# Side-chain changes in a minibinder against a Chloroflexota hemin receptor

The target was a hemin receptor from Chloroflexota, and the sequence used may represent a single domain of the protein. Its binding site combined one face of a helix near the N terminus with a loop near the C terminus and the helix ends flanking that loop.

Target sequence: MESLTEHDKKLVQRSFTHIAPQNEDIAAVFYTRLFELDPDIEHLFSTGLDVQRAKLMRMMADLVNALDAPEALSQSMHELGKQHVSYGVHDKHYATVGEALIWALRKVCPAVMTPTVTQAWEKTYALFAELAISGAH

Starting sequence of the 91-residue minibinder: SAAERFLRELKRQLREMLRRYGSQMTADERRDLRTIIAYVGTAPIDQVIFATKILAGAILEFLEESGAQAPGLRGLANKILRRIARYEASQ

Predicted complex (target, then binder):
């Protein structure tokens, strides 16, 4: 996967303004897909699904906005990765989460998620996952 | 409705772009264009407009950066952007 460019960051930020209004549908499709891909991951979300859906969209908004602040992004993702280890999150879970996220975005917002925009989101998520995994080790 | 007429004309222009000028576009641009065409009329109009602006902008940037002489493709891309602008101004 090629590195995240400034063009990719702009595509993610601009597309998110059209994605964010669909937040309830995206969160619902995401968790459904996530549990289909890995039924055992559900135990990591012991708080109610409504709470987890709200947390997902706030986290997405914060991370998308942080693309312009790479040092703050790195610090936040490192801390998130450390916290996830204590909850039993392993490196492989980030790949599953990423697959479910991209699936949900494409399912709910297919016109926005053209191949080009999808690739930008895939590269962005890969950066987030890399930073979180780095914080976990 | 005005939205239905806009989308019908937009889809016609996008199909013309692919049919007449597809060979002058990059593979990525053609894939994006086919995706947009497929969702005109079924996806929310703001999402179709967003994707179309991104594609048309990318085409115009590529033509400028490469120095390629593609007046038909450039003209249609600009015409599509003007149609979008007129529609948005009328809302």
């Amino acid at each position: 996967m090629e590195s995240l460019t400034e063009h990719d960051k702009k595509l993610v930020q601009r597309s998110f303004t059209h994605i964010a209004p669909q937040n309830e549908d995206i969160a619902a499709v995401f968790y459904t897909r996530l549990f289909e891909l890995d039924p055992d991951i559900e135990h990591l979300f012991s708080t109610g699904l409504d709470v987890q859906r709200a947390k997902l969209m706030r986290m997405m908004a914060d991370l998308v906005n942080a693309l312009d602040a790479p040092e703050a992004l790195s610090q936040s993702m490192h801390e998130l990765g450390k916290q996830h280890v204590s909850y039993g999150v392993h490196d492989k879970h980030y790949a599953t989460v990423g697959e479910a996220l991209i699936w949900a975005l494409r399912k709910v917002c297919p016109a926005v998620m053209t191949p080009t925009v999808t690739q930008a989101w895939e590269k962005t998520y890969a950066l987030f996952a890399e930073l979180a995994i780095s914080g976990a080790h | 409705s005005a939205a239905e007429r806009f989308l019908r004309e937009l889809k016609r222009q996008l199909r013309e772009m692919l049919r007449r000028y597809g060979s002058q576009m990059t593979a990525d641009e053609r894939r994006d264009l086919r995706t947009i065409i497929a969702y005109v009329g079924t996806a929310p109009i703001d999402q179709v407009i967003f994707a179309t602006k991104i594609l048309a902008g990318a085409i115009l940037e590529f033509l400028e950066e490469s120095g390629a002489q593609a007046p038909g493709l450039r003209g249609l891309a600009n015409k599509i952007l003007r149609r979008i602008a007129r529609y948005e101004a009328s809302q």

All structures and outcomes were computed rather than measured, with each effect obtained by comparing predicted interfaces. Each variant was made from the best design up to that point, called the baseline, and was judged against it.

## Helices 2 and 3 along the target loop

The first change, D32V, replaced an aspartate in binder helix 2 that rested against target T114 and hydrogen-bonded to the side chain and backbone of target T116. Relative to the baseline, it greatly weakened the predicted association with the target. The variant could not be placed on the target with confidence. Valine cannot form side-chain hydrogen bonds, so the change probably removed a polar anchor that helped position the helix. D32 was kept.

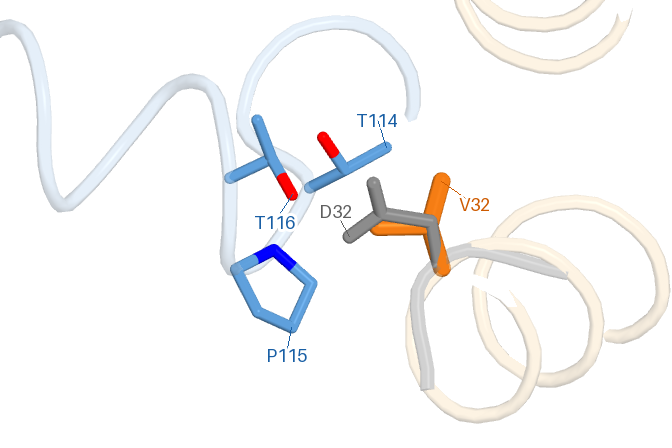
D32V laid onto the earlier design's pose near target T114, P115 and T116, with the old side chain gray, the new one orange and target residues blue. Dashes in these pictures mark polar contacts in a single prediction; some don't hold up in repeat predictions, and the text doesn't count them.

Q47M altered a glutamine in binder helix 3 that lay against C109 and V112 of the target loop. The predicted outcome was a strongly destabilized complex, and the change was discarded. Methionine preserved those contacts and also reached target Q22, so lost packing did not explain the result. The polar amide of glutamine may have suited the backbone of this loop better than a nonpolar thioether.

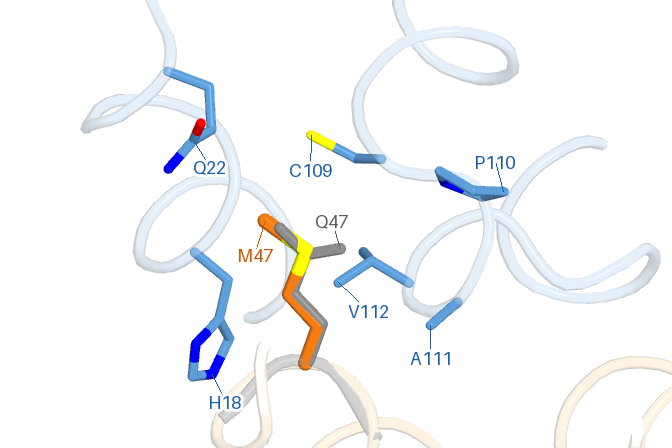
Q47M with target H18, Q22 and the loop from C109 to V112.

R31L exchanged a helix 2 arginine that only grazed target P115. The change was judged roughly neutral for predicted binding, and the baseline stood. Leucine made similarly marginal contact with the proline, suggesting that neither the charge nor the length of the arginine mattered much in this design.

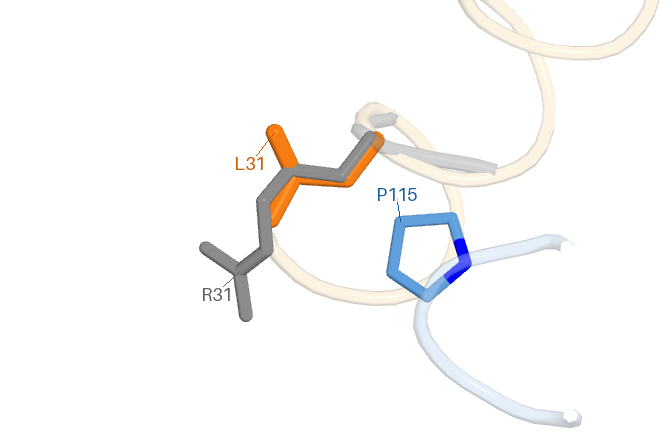
R31L beside target P115.

Q47R put a longer, positively charged side chain in place of the binder glutamine that contacted target C109 and V112. In terms of predicted binding, it was highly detrimental and was not adopted. No reliable arrangement of the complex emerged. Together with the methionine variant, this suggested that the position depended on the particular size and neutral amide of glutamine, with polarity alone being insufficient.

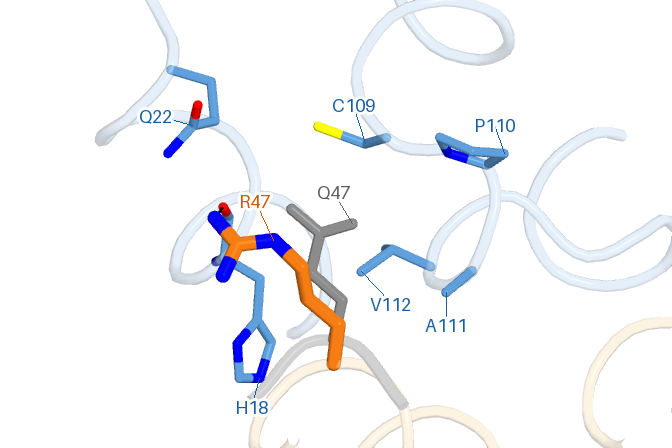
Q47R with target H18, Q22, C109 and V112.

Y39R replaced a helix 2 tyrosine that lay across target P110 and A111. The modelled association was much weaker than that of the baseline, so Y39 was retained. Arginine reached the same target residues, and the contacts alone did not account for the loss. A plausible explanation was that an aromatic ring covered the small nonpolar surfaces of proline and alanine better than a flexible, charged chain.

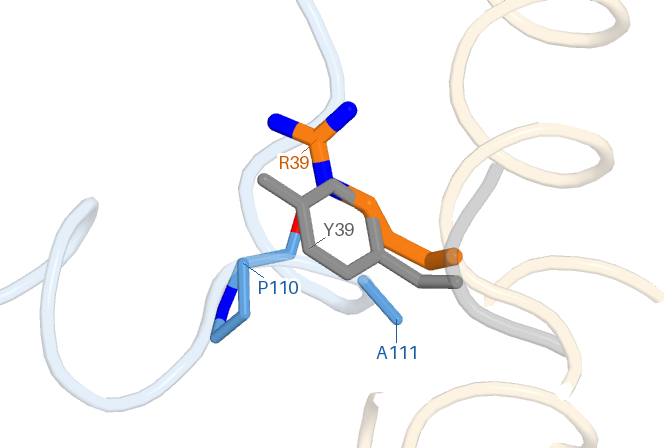
Y39R next to target P110 and A111.

## The P115 side of the site, and helix 4

T35W introduced a large aromatic side chain into binder helix 2, where threonine had touched target T114 and P115. The change stabilized the predicted complex, and this variant became the baseline. Tryptophan kept the original contacts, extended to target R106 and formed a hydrogen bond with the backbone of target P110. Binder R31 also settled against target P115. The indole probably suited this location because it offered both a broad packing surface and an NH donor for a backbone carbonyl.

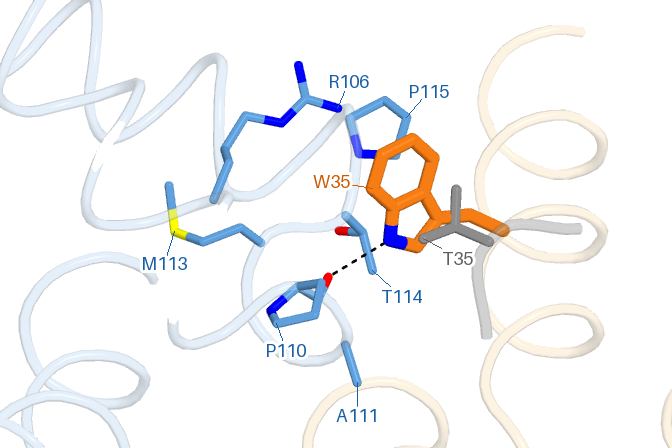
T35W among target R106, P110, T114 and P115.

A77V, made with W35 now in place, enlarged a helix 4 alanine that had no persistent contact with the target. It was essentially neutral for predicted binding and was not carried forward. Valine likewise stayed out of contact, consistent with a position too far from the site to contribute directly.

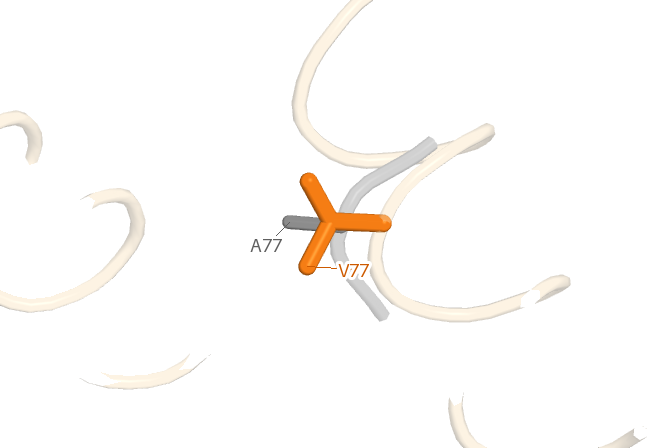
A77V, with no target residue close enough to be drawn.

## Helix 3 near target A111 and L11

V48Y replaced a helix 3 valine that made only glancing contact with target A111. As far as predicted binding was concerned, the change was severely detrimental, and valine was kept. Tyrosine engaged A111 no more closely, but contacts shifted elsewhere. Binder D32 gained a hydrogen bond to target T114, and binder Q47 gained one to the backbone of target V108. Meanwhile, binder Y39 and I54 lost their packing against target A111 and L11, respectively, and binder D46 lost its hydrogen bond to target H18. The bulky ring may have disturbed how the binder helices sat on the site.

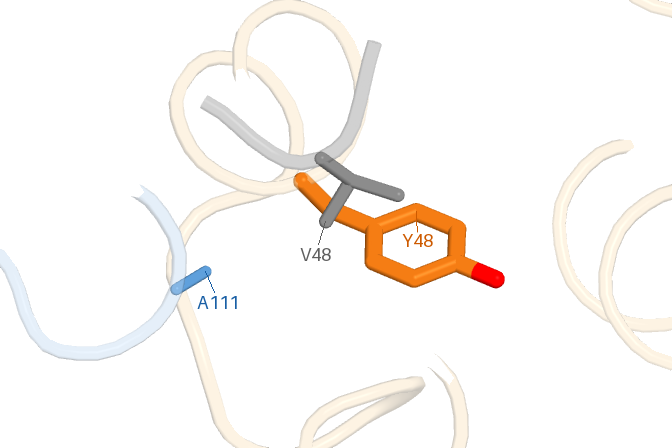
V48Y near target A111.

A58T changed an alanine farther along binder helix 3 that did not consistently touch the target. Relative to the baseline, the predicted association was little altered, and the change was set aside. Threonine reached target H7, and binder Q47 formed hydrogen bonds to the backbone of target V108 and A111. However, the hydrogen bond from binder D46 to target H18 disappeared, as did the contact between binder I54 and target L11. These gains and losses may have offset each other.

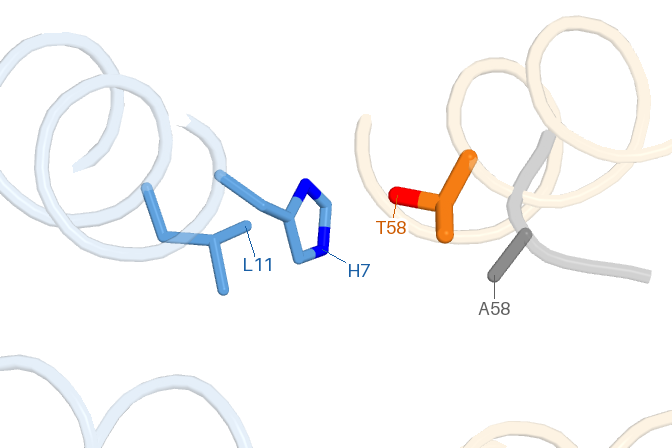
A58T with target H7 and L11.

V48N placed a small polar side chain where the binder valine skimmed target A111. The modelled complex was about as stable as before, so the baseline was retained. Asparagine also remained at the fringe of A111. Set beside the tyrosine result, this suggested that position 48 was more sensitive to bulk than to polarity.

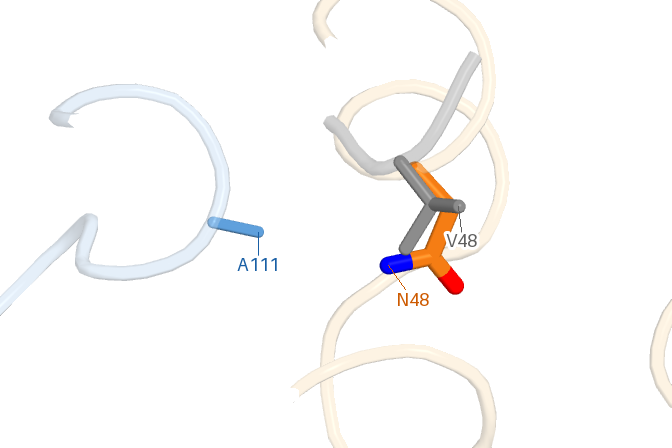
V48N near target A111.

I54L moved the branch point of a helix 3 side chain that rested on target L11. The change counted as a gain for predicted binding and joined T35W in the baseline. Leucine maintained contact with L11 and added contact with target R14. Elsewhere, binder D32 gained a hydrogen bond to target T114 and packing against T116. Binder Q47 came into contact with target H18, while binder D46 lost its hydrogen bond to that histidine. Because leucine and isoleucine are equal in size and similarly hydrophobic, the benefit probably arose from shape, with leucine fitting better against L11 and the aliphatic part of R14.

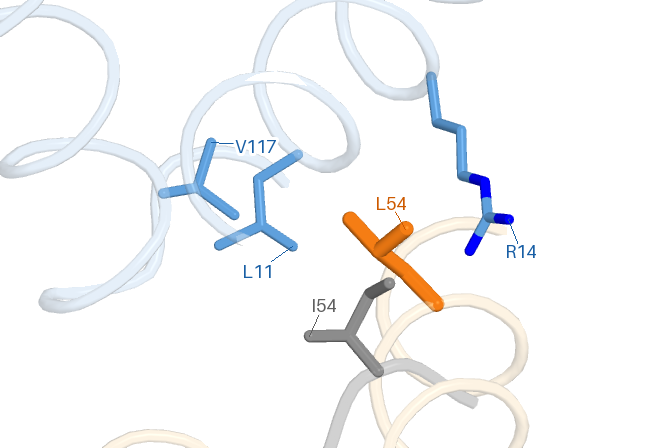
I54L with target L11, R14 and V117.

## Helix 2 against target R106 to T116

W35D substituted a short acidic side chain for the binder tryptophan that contacted target R106, T114 and P115 and hydrogen-bonded to the P110 backbone. For predicted binding, this was strongly detrimental, and W35 stayed. Aspartate touched only P115. Binder R31 and Q47 lost their packing against target P115 and H18, respectively, and a salt bridge between binder E61 and target R14 was broken, although binder D46 regained its hydrogen bond to H18. An acid might have seemed a natural partner for target R106, but no such pairing appeared. With threonine and aspartate both ranking below tryptophan, the position seemed to favor reach and packing surface.

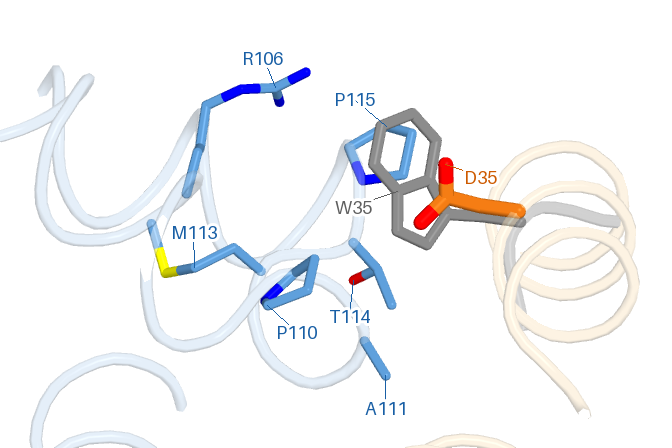
W35D among target R106, P110, T114 and P115.

Y39F removed the hydroxyl from the binder tyrosine covering target P110 and A111. Compared with the baseline, it made no appreciable difference to the computed association and was not adopted. Phenylalanine preserved the same contacts. In light of the arginine variant, the aromatic ring appeared to be the useful feature, with the hydroxyl contributing little.

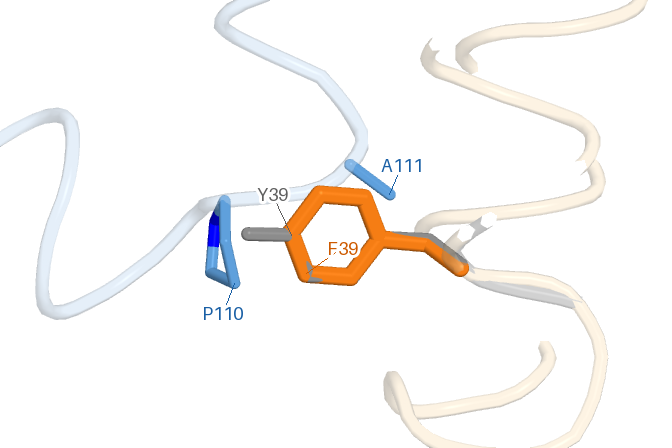
Y39F next to target P110 and A111.

D32L replaced the binder aspartate that by now packed against and hydrogen-bonded to target T114 and T116, including the backbone of the latter. The outcome was a large predicted destabilization of the complex, and the change was rejected. As with valine, the placement of the binder was uncertain. That nonpolar side chains of different size and branching both fared poorly supported a need for hydrogen bonding. T116 lay in the first turn of a target helix, where backbone NH groups typically lack helical partners and pair well with a carboxylate.

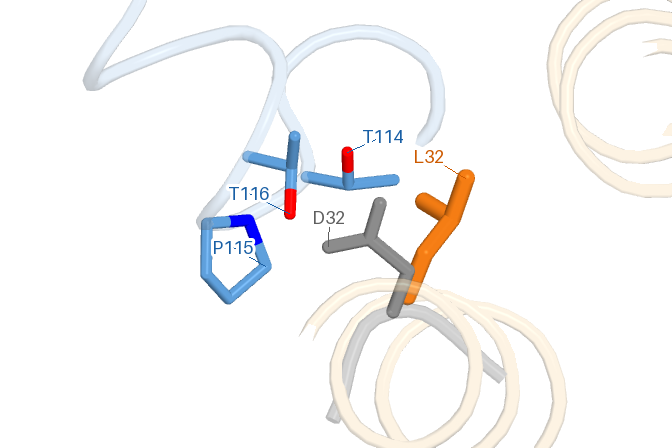
D32L laid onto the earlier design's pose near target T114, P115 and T116.

## Helix 3 between target H18 and V112

Q47L changed the binder glutamine that, in this baseline, contacted target H18, C109 and V112 and hydrogen-bonded to the backbone of V108 and A111. It amounted to a major loss for predicted binding, so glutamine was retained. Leucine kept the packing contacts but could not form the hydrogen bonds, while binder A51 gained contact with target A111 and V112. As with methionine, additional packing apparently failed to compensate for an amide able to both donate and accept hydrogen bonds along the target backbone.

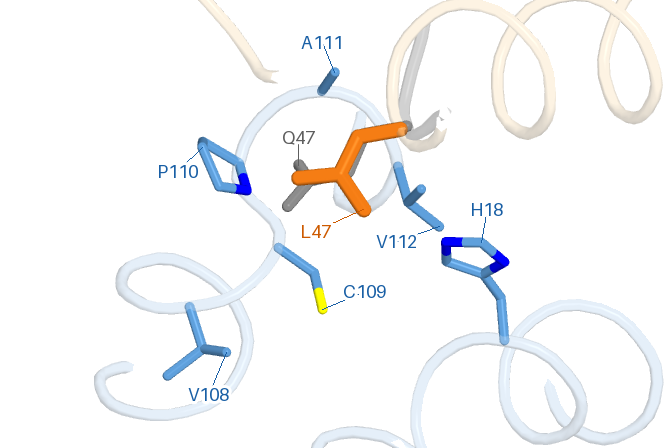
Q47L with target H18, V108, C109, A111 and V112.

F50V shortened a helix 3 side chain that spanned target R14, S15, H18 and V112. As far as predicted binding went, the change was about neutral, and the baseline kept F50. Valine contacted only H18 and V112, but binder L54 now reached target S15 and binder E61 formed a salt bridge with target K10. These interactions may have compensated for the missing ring. The broad contacts of phenylalanine thus did not make it indispensable in the model.

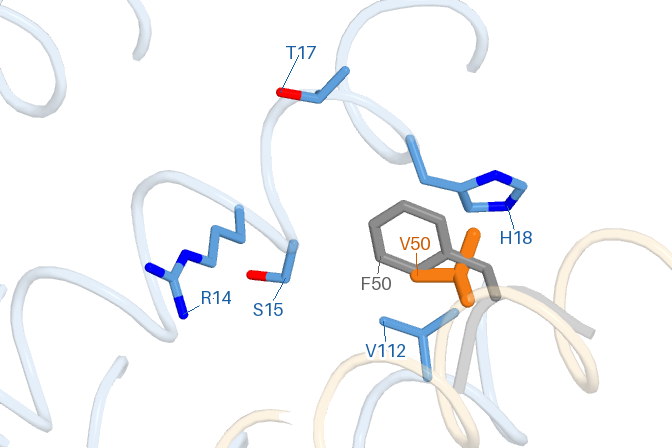
F50V with target R14, S15, H18 and V112.

## The interface as a whole

The best design overall was T35W/I54L, which ranked above the starting design and had a confidently predicted interface.

Final sequence: SAAERFLRELKRQLREMLRRYGSQMTADERRDLRWIIAYVGTAPIDQVIFATKLLAGAILEFLEESGAQAPGLRGLANKILRRIARYEASQ

Binder helix 2 followed the target loop and adjoining helix ends through R31, D32, W35, I36 and Y39, with I36 resting on target T114. Helix 3 linked that loop to the target's N-terminal helix through Q47 and F50. Along the N-terminal helix, binder D46 lay against target H18, binder L54 lay against L11 and R14, and binder E61 formed a salt bridge with R14.

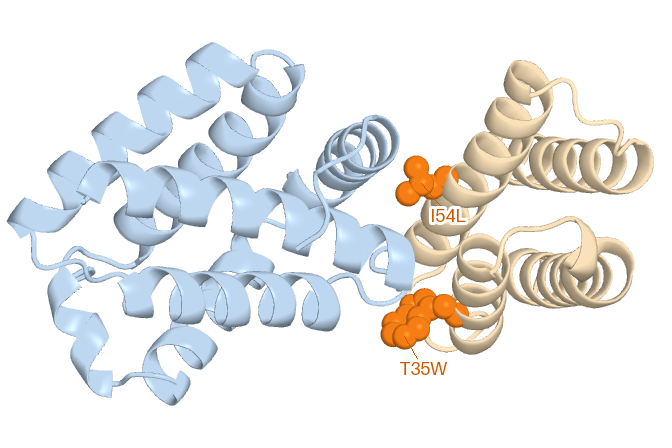
The final complex, with the target pale blue, the binder pale orange and the side chains changed by T35W/I54L shown as orange spheres.

The predictions favored a binder that combined specific hydrogen bonds with well-fitted packing. The polar anchors were an aspartate at binder position 32, facing target T114 and T116, and a glutamine at 47, facing the backbone of target V108 and A111. The preferred packing residues were tryptophan at 35, reaching from target P115 to R106, an aromatic ring at 39 over target P110 and A111, and leucine at 54 against target L11 and R14. Binder positions 31, 50, 58 and 77 each tolerated the one change tried, without predicted benefit. The predictions argued against nonpolar replacements at 32 or 47, arginine at 39 or 47, a short acid at 35, and a bulky ring at 48.